Target, a FeoA family protein from Methanococcales: MESLSNKSPGTYTVLNMNGDFKKLCELGIRIGSKITIISSNIDPMIIRVGNSKIAIGKEIANYILVE

Starting minibinder: GPSSPITVILPIEKGDKKSIEKAKKFFEKFLENLKEEGEEDEDLKVKVIIIDKDGGVVKIADPVPLSELEEVFEEILKELQ

Backbone model:
């Protein structure tokens, strides 16, 4: 189980979230969600959740634990 | 179909010059990433959402074309000083 901020491009499943980010849940980021990392070598990261592209900072991505 | 908007989530503390400067740098890197991917076009829209340190929503801007994004971003920063 590692934070999303340390992952390379690929598709991961959210296992846990450290923090209460109501807006992220509204965007479909919650336990069990699939997250595809498109670009992660620079900050911000670009991810895809469902049909949405989201640019998030690695500080926020650090709270999202994936496998 | 048309490109889906990209949602950019920015943590900014109102009145905090350091967080505002970090947000400016984050925004510059975001624009550079769009160029590197070769995906920016005139139809691409960007939606900016500002959150505070507790994850609460401070501001949600409507999606705007890339050509208007810098102006919208500067207006948002003016409100958060």
């Amino acid at each position: 189980m590692e934070s999303l901020s340390n992952k390379s491009p690929g598709t991961y499943t959210v296992l846990n979230m450290n923090g209460d980010f109501k807006k992220l849940c509204e965007l479909g980021i919650r336990i069990g969600s699939k997250i595809t990392i498109i670009s992660s070598n620079i900050d911000p990261m670009i991810i895809r959740v469902g049909n949405s592209k989201i640019a998030i900072g690695k500080e926020i991505a650090n709270y999202i634990l994936v496998e | 179909g048309p490109s889906s908007p990209i949602t950019v989530i920015l943590p900014i503390e109102k009145g905090d010059k350091k967080s505002i400067e970090k947000a400016k740098k984050f925004f510059e890197k975001f624009l550079e990433n769009l160029k590197e991917e070769g995906e920016e076009d005139e139809d691409l829209k960007v939606k900016v959402i500002i959150i505070d340190k507790d994850g609460g929503v401070v501001k949600i801007a409507d999606p705007v074309p890339l050509s208007e994004l810098e102006e919208v971003f500067e207006e948002i920063l003016k409100e958060l000083q």

Every structure and binding effect described here is computed rather than measured.

## Step 1: Positions 7 and 30

Problem: With Thr7→Trp and Phe30→Tyr in the binder, is predicted binding tightened or loosened?

Solution: Greatly loosened, by the look of it. In the starting design, Thr7 on the first strand forms backbone hydrogen bonds with target Lys53 and Ala55, while Phe30 on the first helix rests against that alanine. The variant cannot be placed reliably on the target, so the cause is unclear. The starting design stays.

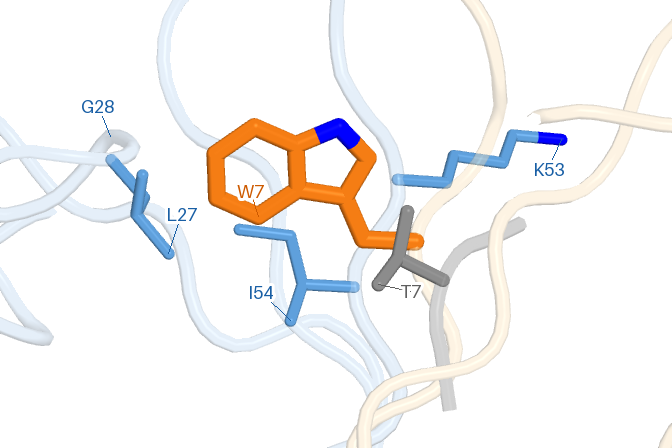
Thr7→Trp near target Leu27, Lys53 and Ile54, with the old side chain gray, the new one orange and target residues blue. Each close-up shows one of several predicted models, with close polar atoms joined by dashes; the discussion ignores those that don't recur across predictions.

## Step 2: Positions 6 and 33

Problem: Is the variant with Ile6→Val and Asn33→Glu predicted to gain or lose affinity?

Solution: It is predicted to lose a great deal. Ile6 lies against target Lys53, and Asn33 touches target Ile42 and hydrogen-bonds to the backbone of target Pro44. No dependable complex emerges to show what replaces these contacts. Both substitutions are dropped.

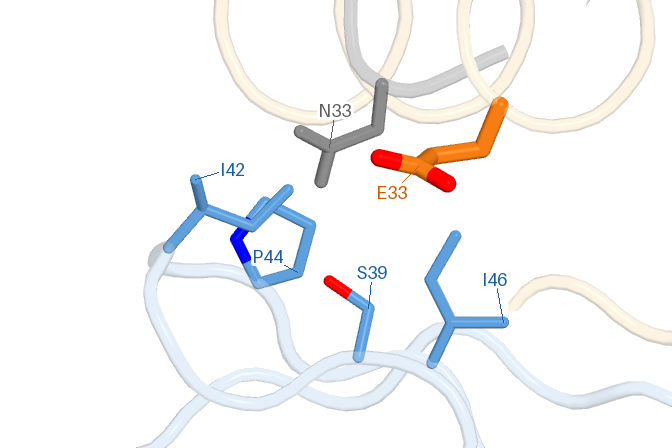
Asn33→Glu near target Ile42, Pro44 and Ile46.

## Step 3: Positions 26 and 30

Problem: Do Phe26→Tyr and Phe30→Tyr improve or worsen modelled binding?

Solution: They worsen it severely. The two helix phenylalanines cover target Pro44, Ala55, Ile56 and Gly57. Added hydroxyls may be hard to bury on this nonpolar patch, though the variant's placement is too uncertain to tell. Neither is kept.

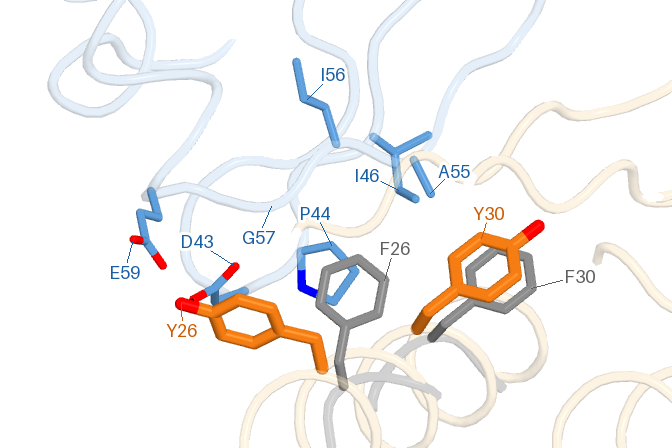
Phe26→Tyr and Phe30→Tyr near target Pro44, Ala55, Ile56 and Gly57.

## Step 4: Positions 7 and 54

Problem: Do Thr7→Ile and Asp54→Asn compromise predicted binding relative to the best design so far?

Solution: No, they improve it. Ile7 keeps the backbone bonds to target Lys53 and Ala55 and adds contact with target Leu27, a natural partner for a hydrophobic side chain. Binder loop residue 54 only grazes target Asp20 either way, although removing its negative charge could ease repulsion. Either substitution may be responsible, and both carry forward.

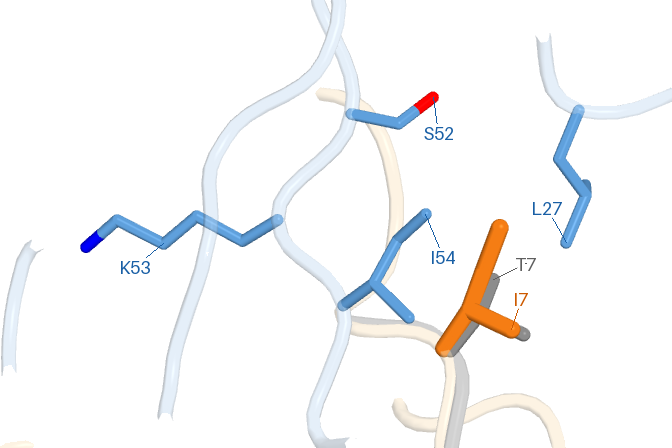
Thr7→Ile near target Leu27, Lys53 and Ile54.

## Step 5: Positions 4 and 6

Problem: With Ser4→Gly and Ile6→Pro, is the binder expected to hold on as well as before?

Solution: No, far less well. Ser4 merely brushes target Asn51, whereas Ile6 leans on target Lys53. Proline lacks a backbone NH and may distort the strand that pairs with the target, but there is no trustworthy model of the complex to check this against. Both are discarded.

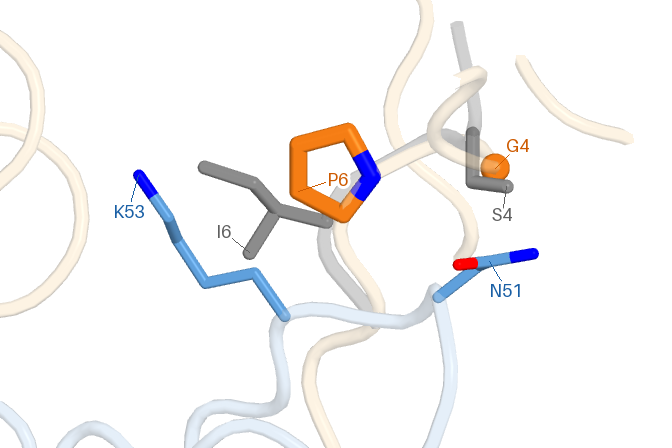
Ser4→Gly and Ile6→Pro near target Asn51 and Lys53.

## Step 6: Positions 26 and 30

Problem: With Phe26→Glu and Phe30→Leu, is modelled binding tightened or loosened?

Solution: Greatly tightened. Glu26 keeps contact with target Pro44, leaves Ile56 and Gly57, and sits near the like-charged Asp43. Leu30 keeps target Pro44 and Ala55 but leaves Ile46.

Elsewhere, Ile9 gains a backbone hydrogen bond to target Gly57, Pro11 meets target Glu59, and Glu37 forms a salt bridge with target Lys53, while Asn33 slips off target Ile42. Removing bulky rings may let the strands pair further. Both substitutions carry forward.

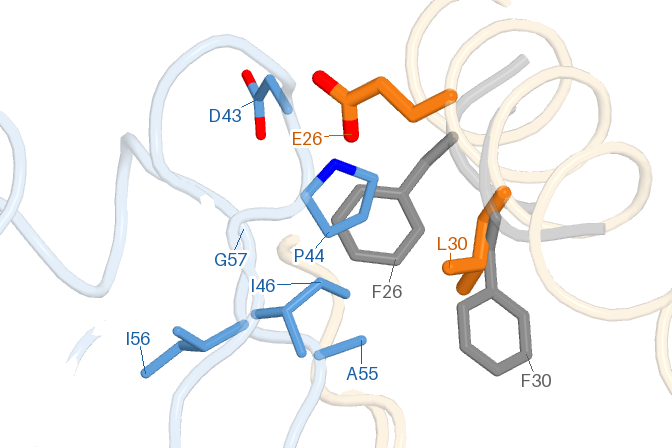
Phe26→Glu and Phe30→Leu near target Asp43, Pro44, Ala55 and Gly57.

## Step 7: Position 7

Problem: Is the Ile7→Leu variant expected to gain or lose affinity?

Solution: Neither; predicted affinity holds. Both isomers touch target Leu27 and Ile54 and make the same backbone bonds, suggesting that branching matters little here. Ile7 stays.

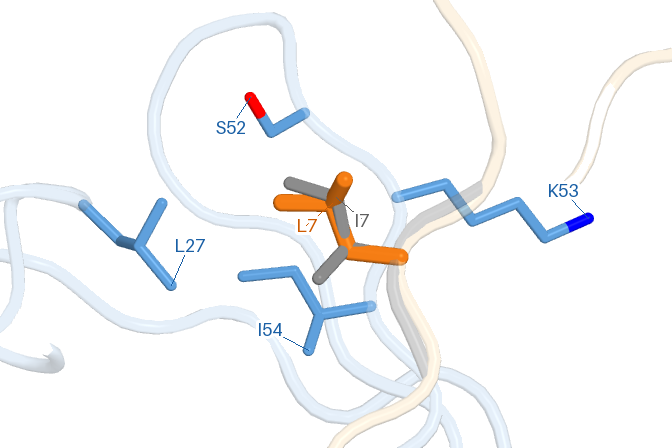
Ile7→Leu near target Leu27, Lys53 and Ile54.

## Step 8: Position 33

Problem: Does Asn33→Tyr improve or worsen computed binding?

Solution: It improves it. Asn33 hardly reaches target Ile42, whereas Tyr33 lies against target Ile46 and Lys53 and hydrogen-bonds to the lysine. A ring tipped with a hydroxyl plausibly suits this partly nonpolar, partly charged surface. Leu10 also gains contact with target Pro44, and Glu26 with target Asp43. Tyr33 carries forward.

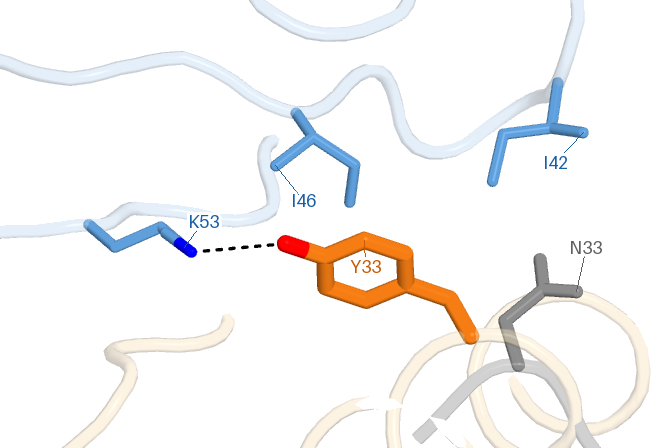
Asn33→Tyr near target Ile42, Ile46 and Lys53.

## Step 9: Positions 9 and 26

Problem: Do Ile9→Asn and Glu26→Lys compromise predicted binding?

Solution: Yes, severely. Asn9 retains the backbone bonds but loses isoleucine's packing against target Ile54 and Ile56. Lys26 forms salt bridges with target Asp43 and Glu59, yet Lys22 loses its bridge to that glutamate, and Tyr33 and Glu37 lose their polar links to target Lys53. A polar amide on a hydrophobic patch is a plausible cost, though the two effects cannot be separated. Neither is kept.

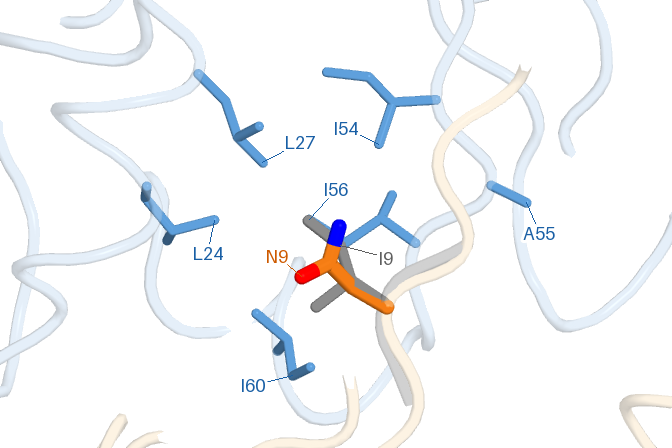
Ile9→Asn near target Leu24, Leu27, Ile54 and Ile56.

## Step 10: Position 26

Problem: Is the Glu26→Ile variant predicted to hold onto the target as well as before?

Solution: Yes, about as well. Ile26 still touches target Asp43 and Pro44 and removes the like-charge pairing, but Leu10 loses target Pro44 and Leu30 loses target Ala55. These effects may cancel. Glu26 stays.

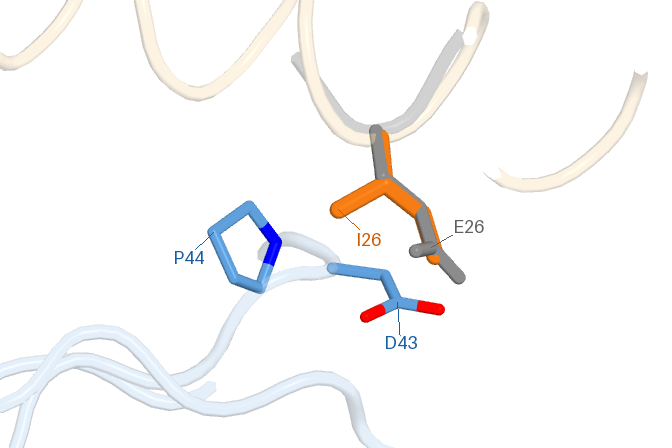
Glu26→Ile near target Asp43 and Pro44.

## Step 11: Positions 26 and 60

Problem: With Glu26→Ile and Ile60→Val in the binder, is computed binding tightened or loosened?

Solution: Seemingly neither. The contact changes of step 10 recur, and Ile9 picks up target Leu27. Binder residue 60, on the third strand, only skims target Lys23 in either form, which may be why shortening it matters little. Neither is adopted.

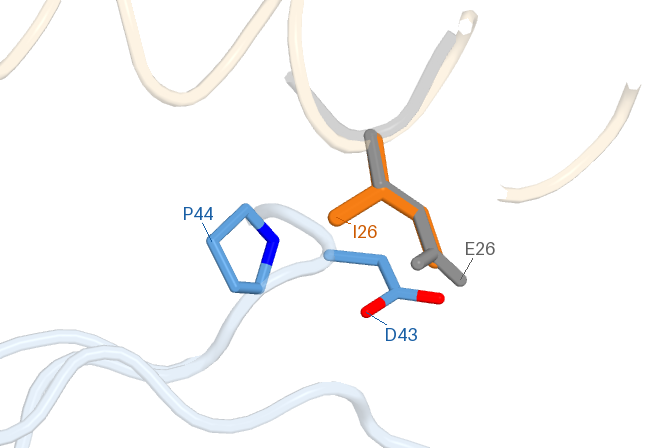
Glu26→Ile beside target Asp43 and Pro44.

## Step 12: Positions 8 and 55

Problem: Is the variant with Val8→Leu and Gly55→Lys expected to gain or lose affinity?

Solution: Neither; modelled affinity is about level. The longer Leu8 settles against target Ala55, which valine scarcely reaches, while Lys55 in a binder loop finds no lasting partner. Glu39 gains a salt bridge to target Lys53, and Tyr33 loses its hydrogen bond there but meets target Ile42. Leu10 and Leu30 both leave target Pro44. Gains and losses appear to balance, and the best design so far stands.

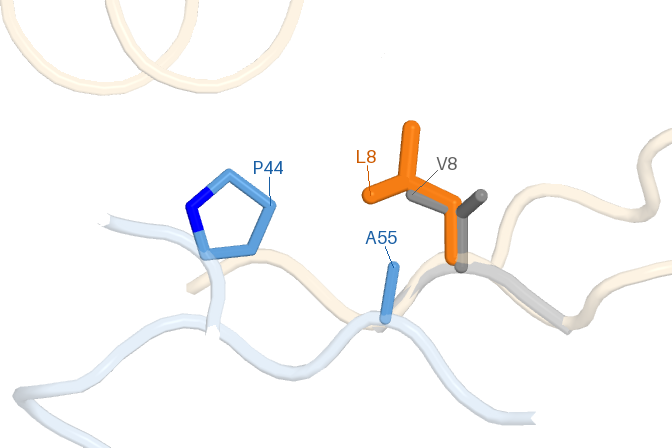
Val8→Leu near target Pro44 and Ala55.

## Step 13: Positions 11 and 51

Problem: Do Pro11→Met and Ile51→Leu improve or worsen predicted binding?

Solution: Neither; the pair looks neutral. Met11 keeps target Glu59 and Ile60 and adds Phe21. Leu51, on the binder's second strand, keeps target Phe21 and adds Lys23. Ile9 trades target Ile56 for Leu27 and Ile60, and binder Lys22 gains a bridge to target Asp43. Why the extra contacts bring no benefit is unclear. Neither substitution is kept.

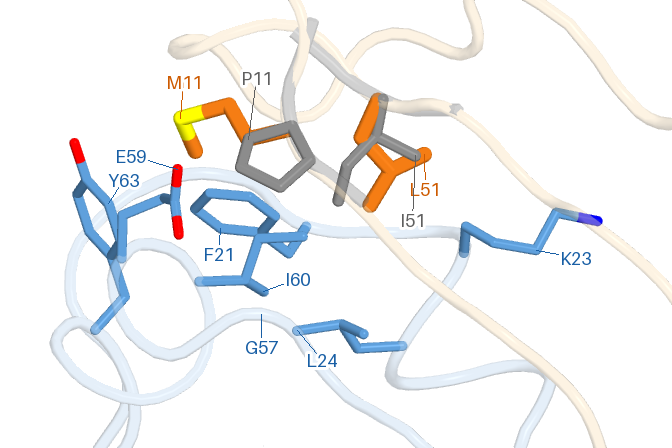
Pro11→Met and Ile51→Leu near target Phe21, Lys23, Glu59 and Ile60.

## Step 14: Position 26

Problem: Does Glu26→Phe compromise modelled binding relative to the best design so far?

Solution: Yes, it does. The restored ring regains target Ile56 and Gly57, and Ile9 adds target Leu24 and Leu27, but Leu10 loses target Pro44 and Leu30 loses target Ala55. Ile26 shows the same losses and also lacks a charge, yet carries no penalty, so the ring's bulk is the likelier cause. Glu26 stays.

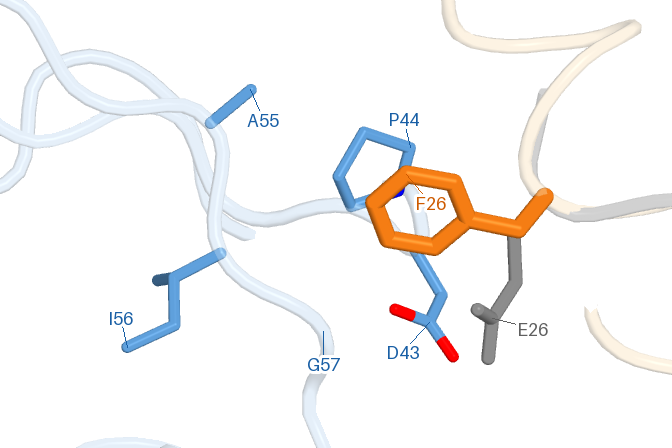
Glu26→Phe near target Asp43, Pro44, Ile56 and Gly57.

## Step 15: Position 22

Problem: Is the Lys22→Asn variant expected to hold on as well as before?

Solution: Yes, about as well. The helix loses its salt bridge to target Glu59 and the one from Glu37 to target Lys53. Leu30 leaves target Ala55, while Tyr33 gains target Ile42. The bridges may contribute little, as is common for surface ion pairs. Lys22 stays.

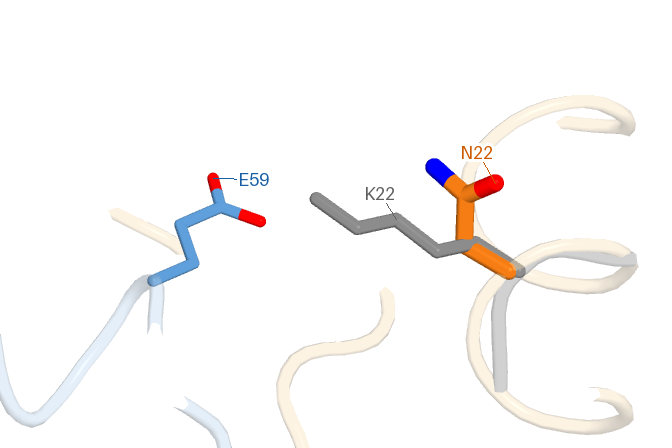
Lys22→Asn near target Glu59.

## Step 16: Positions 10 and 79

Problem: With Leu10→Pro and Glu79→Lys, is predicted binding tightened or loosened?

Solution: Loosened, by the look of it. Pro10 gives up leucine's contact with target Pro44 and only grazes target Gly57. Neighbouring Pro11 shifts from target Glu59 and Ile60 to Gly57, Lys22 switches from target Glu59 to Asp43, and Val8 meets target Ala55. Proline may bend the strand. Residue 79, on the second helix, has no stable target contact, though an effect of its charge reversal cannot be excluded. Both are dropped.

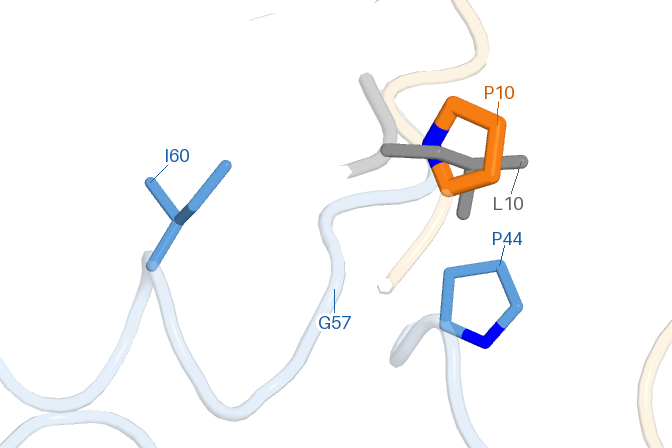
Leu10→Pro near target Pro44, Gly57 and Ile60.

## What this target wants

The best design overall comes from step 8 and is predicted to bind far better than the start. It carries Thr7→Ile, Phe26→Glu, Phe30→Leu, Asn33→Tyr and Asp54→Asn.

Final sequence: GPSSPIIVILPIEKGDKKSIEKAKKEFEKLLEYLKEEGEEDEDLKVKVIIIDKNGGVVKIADPVPLSELEEVFEEILKELQ

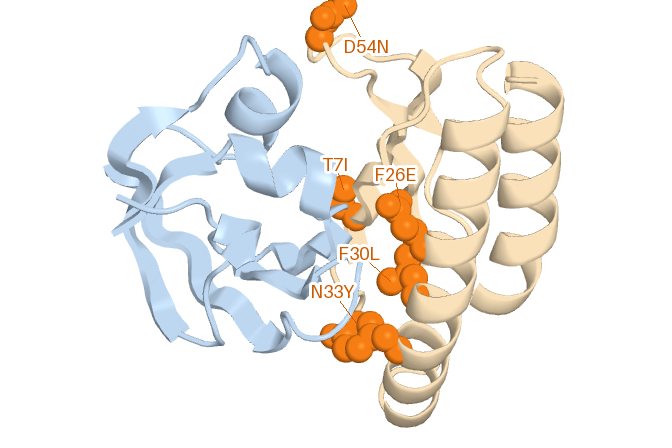
The final complex, with the target pale blue, the binder pale orange and the side chains that differ from the start as orange spheres.

The predictions favor a binder strand whose positions 7 and 9 pair with the backbone of target Lys53, Ala55 and Gly57. Isoleucine or leucine at 7 and isoleucine at 9 cover target Leu27, Ile54 and Ile56, flanked by binder Ile6, Leu10 and Pro11. Binder Ile49, Ile51 and Val57 add nonpolar contact with target Phe21 and Lys23.

On the first helix, they favor glutamate or isoleucine over phenylalanine at 26, and tyrosine at 33 against target Ile46 and Lys53. Leucine at 30 fits, though it is never tested alone, and the salt bridges from 22 and 37 look dispensable.

They disfavor prolines at 6 or 10, a polar residue at 9, tryptophan at 7, tyrosine at 26 or 30, and glutamate at 33, although each is seen only alongside another substitution. Overall, the predictions appear to reward intact strand pairing with well-fitted side chains more than simply adding contacts.